Side-chain changes in a nanobody designed against a clostridial bAvd-like domain-containing protein

Target sequence, possibly one domain of the full protein: MNADFKILQKTYDMILYGNECLRQFPKHEKHVMAADIRKTMSEITHLIIRANKKYHKKTTLQEIDIELEWLRMQIRLAADLKVRYLPLRKYEHWSKMLNEIGRMLGGWMKSAK

Starting nanobody (VHH): EVQLVESGGGVVQPGRSLRLSCAASGFTFSDYIMHWVRQAPGKGLEWIGNIFSTGRKLYNPSLKSLVTISRDDSTNTLYLQMNSLRAEDTAIYYCARLEGGGFLRITTPDGNGYWGKGTLVTVSS

Structure prediction before any mutation:
């Protein structure tokens, strides 16, 4: 199994988990914060697919890295003690999944043009 | 060589709007994410936002309602529109081509990627 297939599979699993977390958000936030988070997850998927199709992919991999950092910030805000849309245990699991994807991305960036 | 040159800074009164420009050269501008970052006197760097090669924009949540980032790939120019300026918006404004993540933890203009020299905006009555 090649690295780009593995990272896409892990991203798919992360999106399934993330969508379950977002269902728990307050109703008014489902249209704002939760929608923004779903957009970020979608962008990561689209960029992984783009990177897989490109010969010169360094900048696209950097775009993934930025979206991943953005997603980490978004879920941290959702878990913040002042906000508490995301329970701490779910935040920790979601963050672990993002860290796994980040490690795969780091390996891919080292081997890419 | 990669060059980024900011312009449009100056002294403005509170409540006014200001548009900053960043002229880019030495790389294929349309392929890159571009960032705006600012540094108020005596403070650390504050990331304002970015714009992806696709046109997607991310903004610092604390500034989202006050700023708009745009790009013109035909002129290799990045823009920052700032509205309803306040005294706390006084800062040196930098455009940057940053490499990957970590942009939320930037400590110096020279620590990641390519930066312009900045343009000073002073909001004073």
């Amino acid at each position: 199994m090649n690295a780009d297939f593995k990272i896409l599979q892990k991203t798919y699993d992360m999106i399934l988990y993330g969508n379950e977390c977002l269902r728990q958000f307050p109703k008014h936030e489902k249209h704002v914060m939760a929608a923004d988070i779903r957009k970020t997850m979608s962008e990561i998927t689209h960029l992984i697919i783009r990177a897989n199709k490109k010969y010169h992919k360094k900048t696209t991999l950097q775009e993934i890295d930025i979206e991943l950092e953005w997603l980490r910030m978004q879920i941290r805000l959702a878990a913040d003690l002042k906000v508490r849309y995301l329970p701490l245990r779910k935040y920790e699991h979601w963050s672990k999944m993002l860290n796994e994807i980040g490690r795969m991305l780091g390996g891919w960036m080292k081997s890419a043009k | 060589e990669v060059q980024l040159v900011e312009s449009g800074g100056g002294v403005v009164q509170p409540g006014r709007s200001l548009r900053l420009s960043c002229a880019a050269s030495g790389f294929t501008f349309s392929d890159y994410i571009m960032h705006w970052v600012r540094q108020a006197p005596g403070k650390g760097l504050e990331w304002i936002g970015n714009i992806f090669s696709t046109g997607r924009k991310l903004y610092n949540p604390s500034l989202k309602s006050l700023v708009t980032i745009s790009r013109d790939d035909s002129t290799n120019t990045l823009y920052l529109q700032m509205n309803s300026l306040r005294a706390e918006d006084t800062a040196i404004y930098y455009c940057a081509r940053l490499e990957g993540g970590g942009f939320l933890r930037i400590t110096t203009p020279d620590g990641n990627g390519y930066w312009g020299k900045g343009t000073l905006v002073t909001v004073s009555s």

The site was a helical surface where the target's acidic Glu43, Glu63, Asp65, Glu67 and Glu69 lay among hydrophobic Ile66, Trp70 and Met73. Numbering is sequential along each chain, with no antibody scheme applied. All structures and binding outcomes here were predicted in silico, and none was measured.

At the start, the binder's Ile33, Phe52 and Phe103 gathered around target Ile66, while its Trp47 and Leu58 rested against Trp70. Binder Arg56 and Arg105 formed salt bridges with Glu67 and Glu69, respectively. Each mutant was made from, and compared with, the best design so far, called the incumbent.

The first mutant, D31N with F103K, was predicted to bind less strongly than the starting design. Binder Asp31 had only grazed target Thr59, whereas Phe103 in CDR3 had lain against Ile66 and Glu69. Losing that aromatic cover may have outweighed any attraction of lysine to the acidic surface, but no reliable pose emerged to show this.

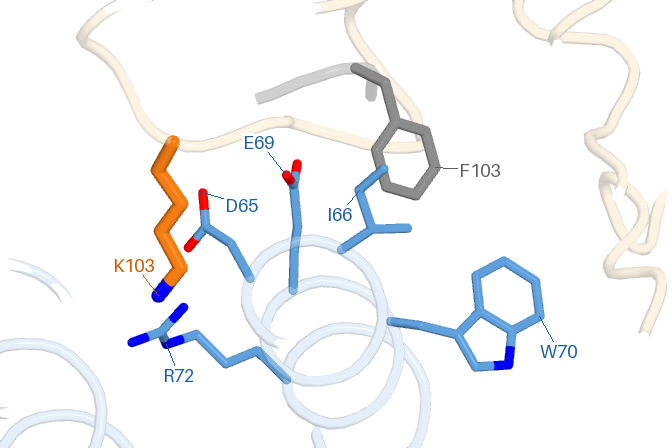
F103K overlaid on the earlier pose, with the old side chain gray, the new one orange and target residues, including Ile66 and Glu69, blue. Only one of the repeated predictions is pictured each time, with dashes for its possible hydrogen bonds; the text follows the consensus of the predictions, so the two can differ.

Predicted binding after I33L, H35F, S53E and L58I was much weaker. Binder Ile33 and, marginally, His35 had touched target Ile66, Leu58 had met Trp70, and Ser53 had hydrogen-bonded to Glu63. The mutant could not be placed with confidence. A glutamate facing Glu63 would plausibly be repelled, although the other changes may also have hurt.

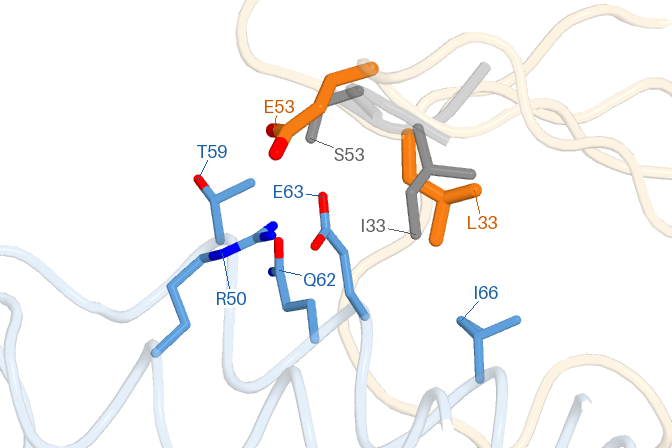
I33L and S53E near target Gln62, Glu63 and Ile66.

With I33V, F52K, L58N and G102R, modelled binding came out weaker than for the incumbent, and the pose was uncertain. Polar side chains replaced the binder's Phe52 and Leu58, probably giving poorer cover to target Ile66 and Trp70. Val33 shortened another partner of Ile66, and arginine displaced a glycine whose backbone had bonded to Glu69.

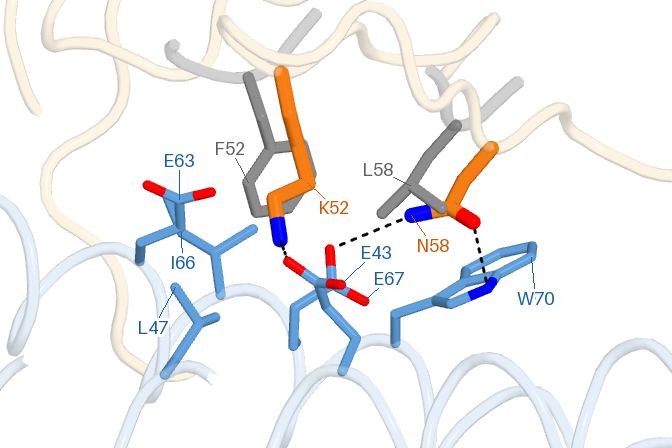
F52K and L58N with target Glu63, Ile66, Glu67 and Trp70.

The mutant carrying Y32R, F52D, S53N and G100A was predicted to bind far less strongly, with no dependable pose. The changes involved binder residues that had touched target Thr59 and the stretch from Gln62 to Glu67. Asp52 was a likely liability, since it put a negative charge where a ring had contacted Glu63 and Glu67.

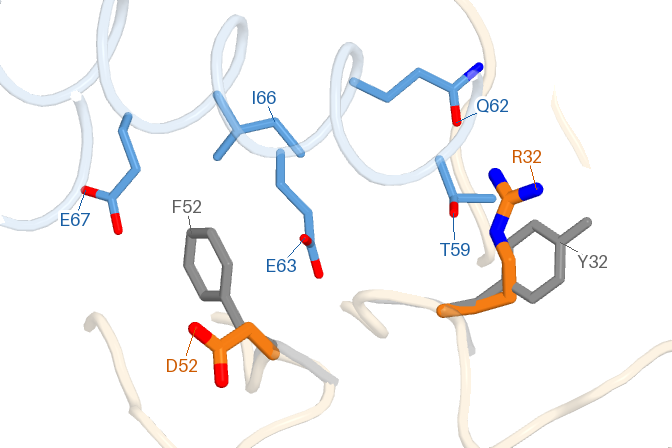
F52D and Y32R overlaid on the earlier pose, beside target Thr59, Glu63, Ile66 and Glu67.

After S53Y and G101F, computed binding was much weaker. Binder Ser53 had hydrogen-bonded to target Glu63, and the Gly101 backbone to Asp65. Large rings may have crowded these close polar contacts, though the mutant's placement was too uncertain to tell.

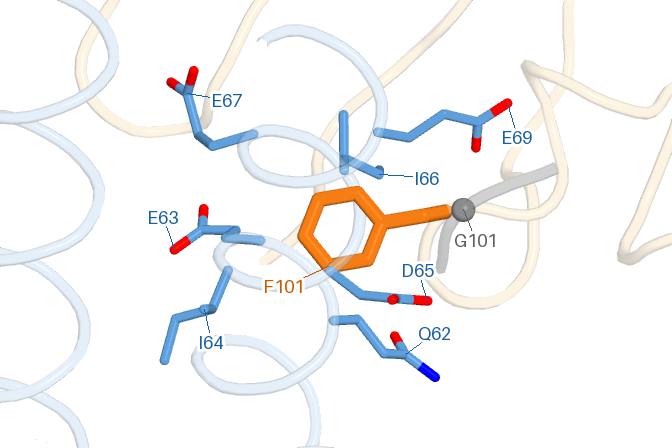
G101F overlaid on the earlier pose, near target Gln62, Asp65 and Ile66.

With Y59W and G100I, predicted binding came out far below the incumbent's. Binder Tyr59 had only brushed target Trp70, and Gly100 had lightly met Gln62, Asp65 and Ile66. These slight contacts did not explain the loss, and no trustworthy new pose was available.

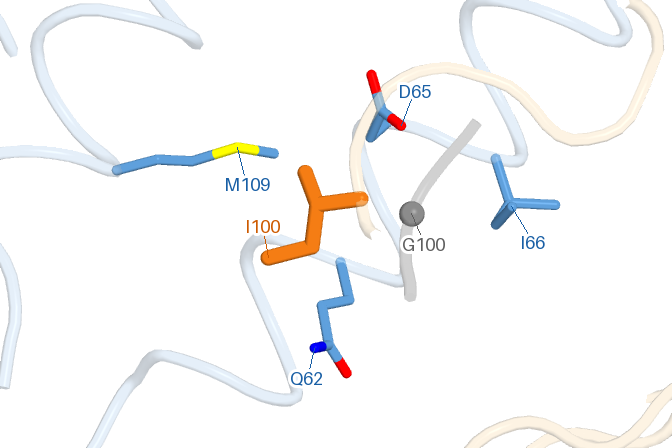
G100I beside target Gln62, Asp65 and Ile66.

The Y32N and S53T mutant was predicted to bind more strongly and became the incumbent. Binder Asn32 gave up the tyrosine's contact with target Thr59, but the neighbouring Asp31 backbone now bonded to that residue. Thr53 kept the hydrogen bond to target Glu63 and added one involving the backbone. Elsewhere, binder Ile33 reached Gln62 and Phe103 reached Trp70, while Gly101 let go of Asp65 and Leu104 of Met73. Threonine may have helped by holding a hydroxyl on a more constrained side chain, but neither change was tested alone.

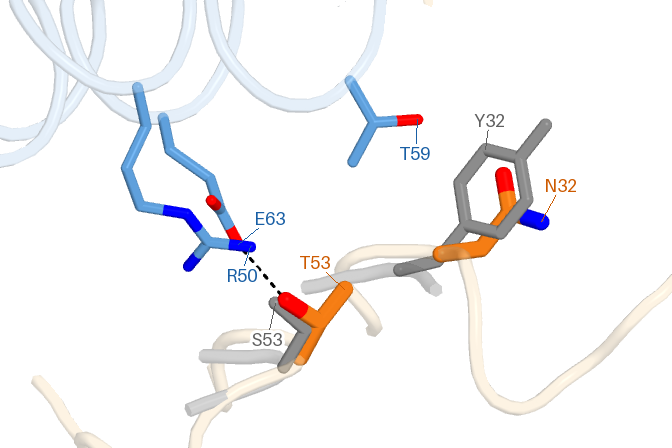
S53T and Y32N with target Arg50, Thr59 and Glu63.

Predicted binding after I33V and L58H was stronger, and both changes were carried forward. Binder Val33 stayed against target Glu63 and Ile66 but no longer reached Gln62. His58 preserved the packing against target Trp70 and added hydrogen bonds to it and to Glu67, suggesting that a polar ring suited this boundary between aromatic and acidic residues. Binder Gly101 and Leu104 recovered their lost contacts, while backbone bonds at Asp31, Thr53 and Phe103 dropped out.

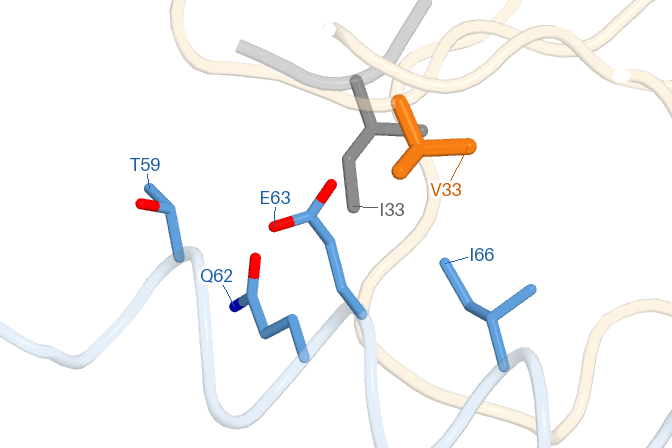
I33V among target Thr59, Gln62, Glu63 and Ile66.

With F52I and F103D, modelled binding came out much weaker. Binder Ile52 touched target Glu63 but missed Ile66 and Glu67, and Asp103 made no lasting contact. Both rings had thus left Ile66, and the aspartate was probably repelled by Glu69. Binder Trp47 also lost its contact with target Trp70.

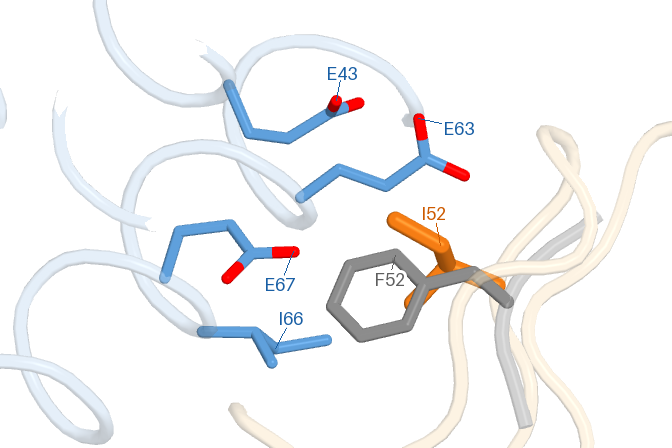
F52I near target Glu63, Ile66 and Glu67.

The mutant combining F52N, Y59Q, L104F and R105I was expected to bind far less strongly, and its pose shifted. Binder Asn52 retained only target Glu63, Phe104 lost the leucine's contacts with Glu69 and Met73, and Ile105 could not form the salt bridge to Glu69. Gln59, like the tyrosine, merely grazed Trp70. The combined loss of packing and charge pairing was the likely cause.

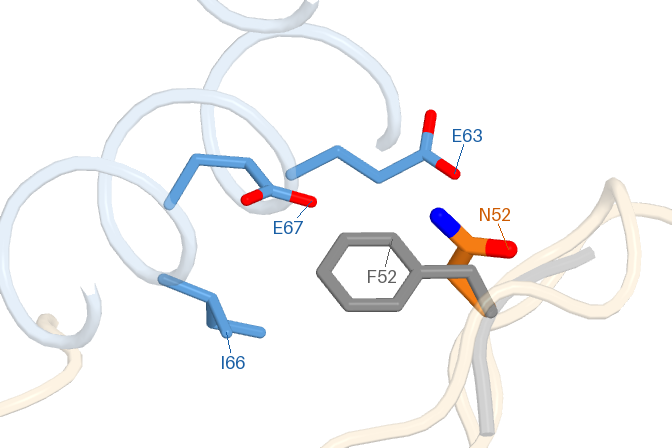
F52N facing target Glu63, Ile66 and Glu67.

After R56N and G100D, computed binding was much weaker and the pose unresolved. Although close to the like charge of target Lys39, binder Arg56 had bonded to Thr40, lain against Glu43 and paired with Glu67. Asparagine lacked that reach and charge, and Asp100 probably added repulsion near target Asp65.

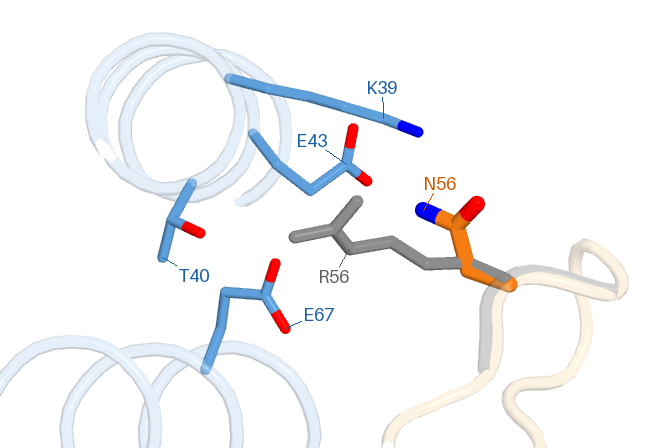
R56N with target Lys39, Thr40, Glu43 and Glu67.

With F52L, T54S, G100H and G111E, predicted binding came out stronger, and all four changes passed into the incumbent. Binder Leu52 touched only target Glu63, His100 brushed Asp65, and positions 54 and 111 made no persistent contact before or after. Binder Asp31 and Thr53 regained their backbone bonds to Thr59 and Glu63, while His58 lost its hydrogen bond to Trp70. The unsuccessful F52I and F52N mutants had shown these same shifts, so the contacts left the gain unexplained.

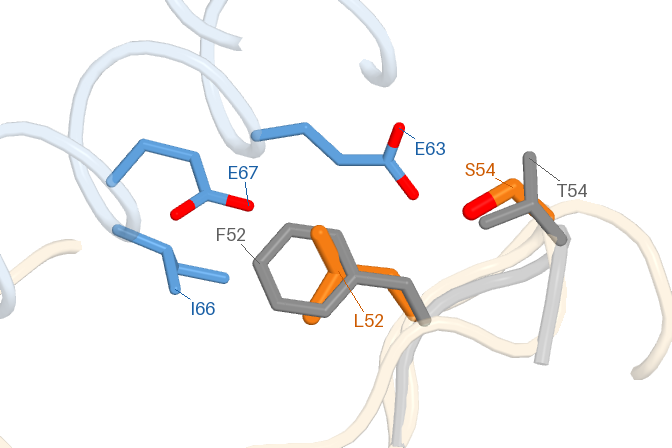
F52L and T54S near target Glu63, Ile66 and Glu67.

The F29L, L52K, S54T and H58R mutant was predicted to bind far less strongly and gave no reliable pose. Binder positions 29 and 54 had made no steady contact, so suspicion fell on replacing Leu52, against target Glu63, and His58, against Glu67 and Trp70. Positive charge apparently could not substitute for fit, even beside glutamates.

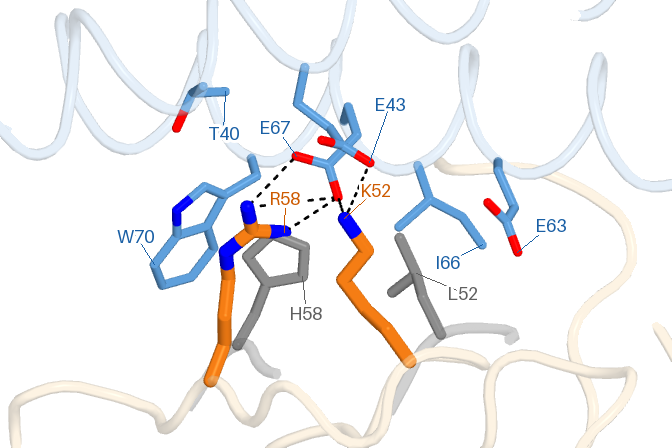
H58R and L52K with target Glu63, Ile66, Glu67 and Trp70.

Modelled binding after V33I, L52I, G102A and F103L was much weaker. Binder Ile33 extended to target Thr59 and Gln62, Ile52 and Leu103 kept their predecessors' packing partners, and Arg105 gained a salt bridge to Glu69. However, the backbone hydrogen bonds from binder positions 102 to 104 to Glu69 all vanished. Alanine may have disfavoured a loop shape that glycine allowed.

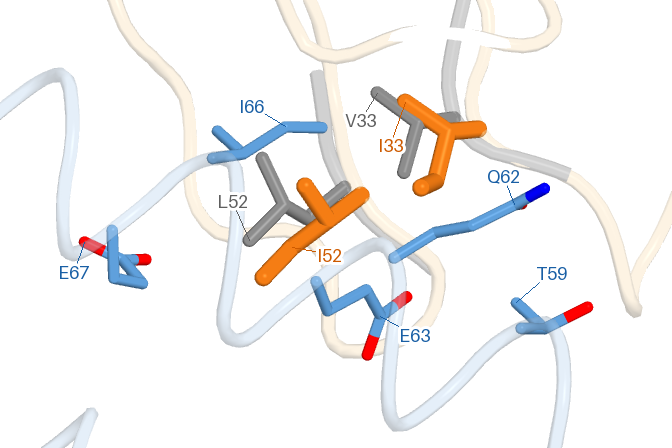
V33I and L52I beside target Thr59, Gln62, Glu63 and Ile66.

With D31G and Y59W, predicted binding came out far weaker than for the incumbent. Binder Gly31 kept the backbone bond to target Thr59, and Trp59 still only skimmed Trp70. In CDR3, Glu99 gained a hydrogen bond to target Gln62, but the backbone bonds to Glu69 again disappeared. That loss may have mattered, though the local contacts did not reveal how it arose.

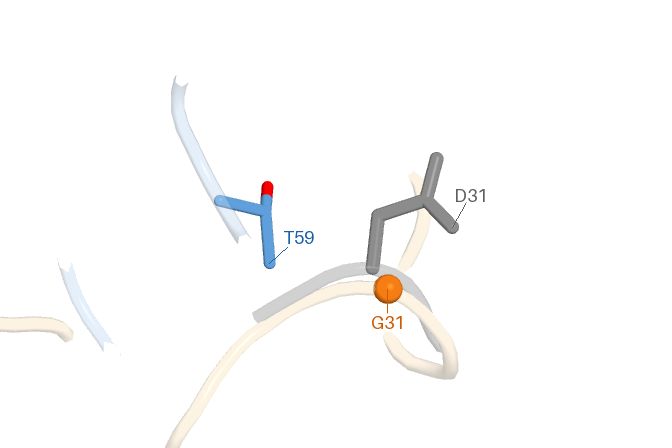
D31G next to target Thr59.

The R56Q and E99F mutant was predicted to bind much less strongly and could not be confidently positioned. Neutral glutamine could not reproduce binder Arg56's salt bridge to target Glu67. A bulky ring at position 99 may also have disturbed its backbone bond to target Gln62.

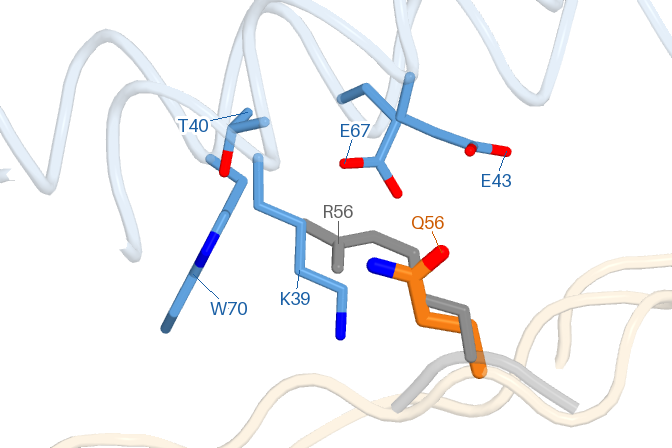
R56Q among target Lys39, Thr40, Glu43 and Glu67.

The best design overall carried Y32N, I33V, F52L, T54S, S53T, L58H, G100H and G111E, and was predicted to bind far more strongly than the start, with a confidently modelled interface.

Final sequence: EVQLVESGGGVVQPGRSLRLSCAASGFTFSDNVMHWVRQAPGKGLEWIGNILTSGRKHYNPSLKSLVTISRDDSTNTLYLQMNSLRAEDTAIYYCARLEHGGFLRITTPDENGYWGKGTLVTVSS

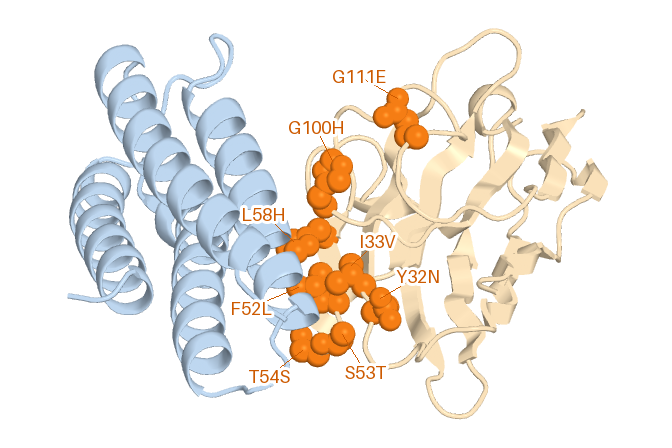
The final complex, with the target pale blue, the binder pale orange and side chains that differ from the start as orange spheres.

The predictions favoured a binder that met the target's acids with well-placed hydrogen bonds while covering the hydrophobic residues between them. Because changes always came in groups, each positional preference remained an inference. In CDR2, the favoured pattern was a small hydroxyl side chain at 53 for target Glu63, arginine at 56 for Thr40 and Glu67, histidine at 58 for Glu67 and Trp70, and leucine or phenylalanine at 52. In CDR3, it was Gly101, Gly102, Phe103 and Leu104, presenting backbone to target Asp65 and Glu69. Hydrophobic cover came from binder Val33 and Phe103 on Ile66, Trp47 on Trp70, and Pro61 and Leu104 on Met73.

The predictions disfavoured mutants with acidic residues at binder positions 52, 53, 100 or 103, polar residues or isoleucine at 52, or tryptophan at 59. They also went against every mutant that replaced Arg56 or part of the Gly101 to Arg105 stretch. Despite the acidic site, no mutant with an added lysine or arginine improved predicted binding.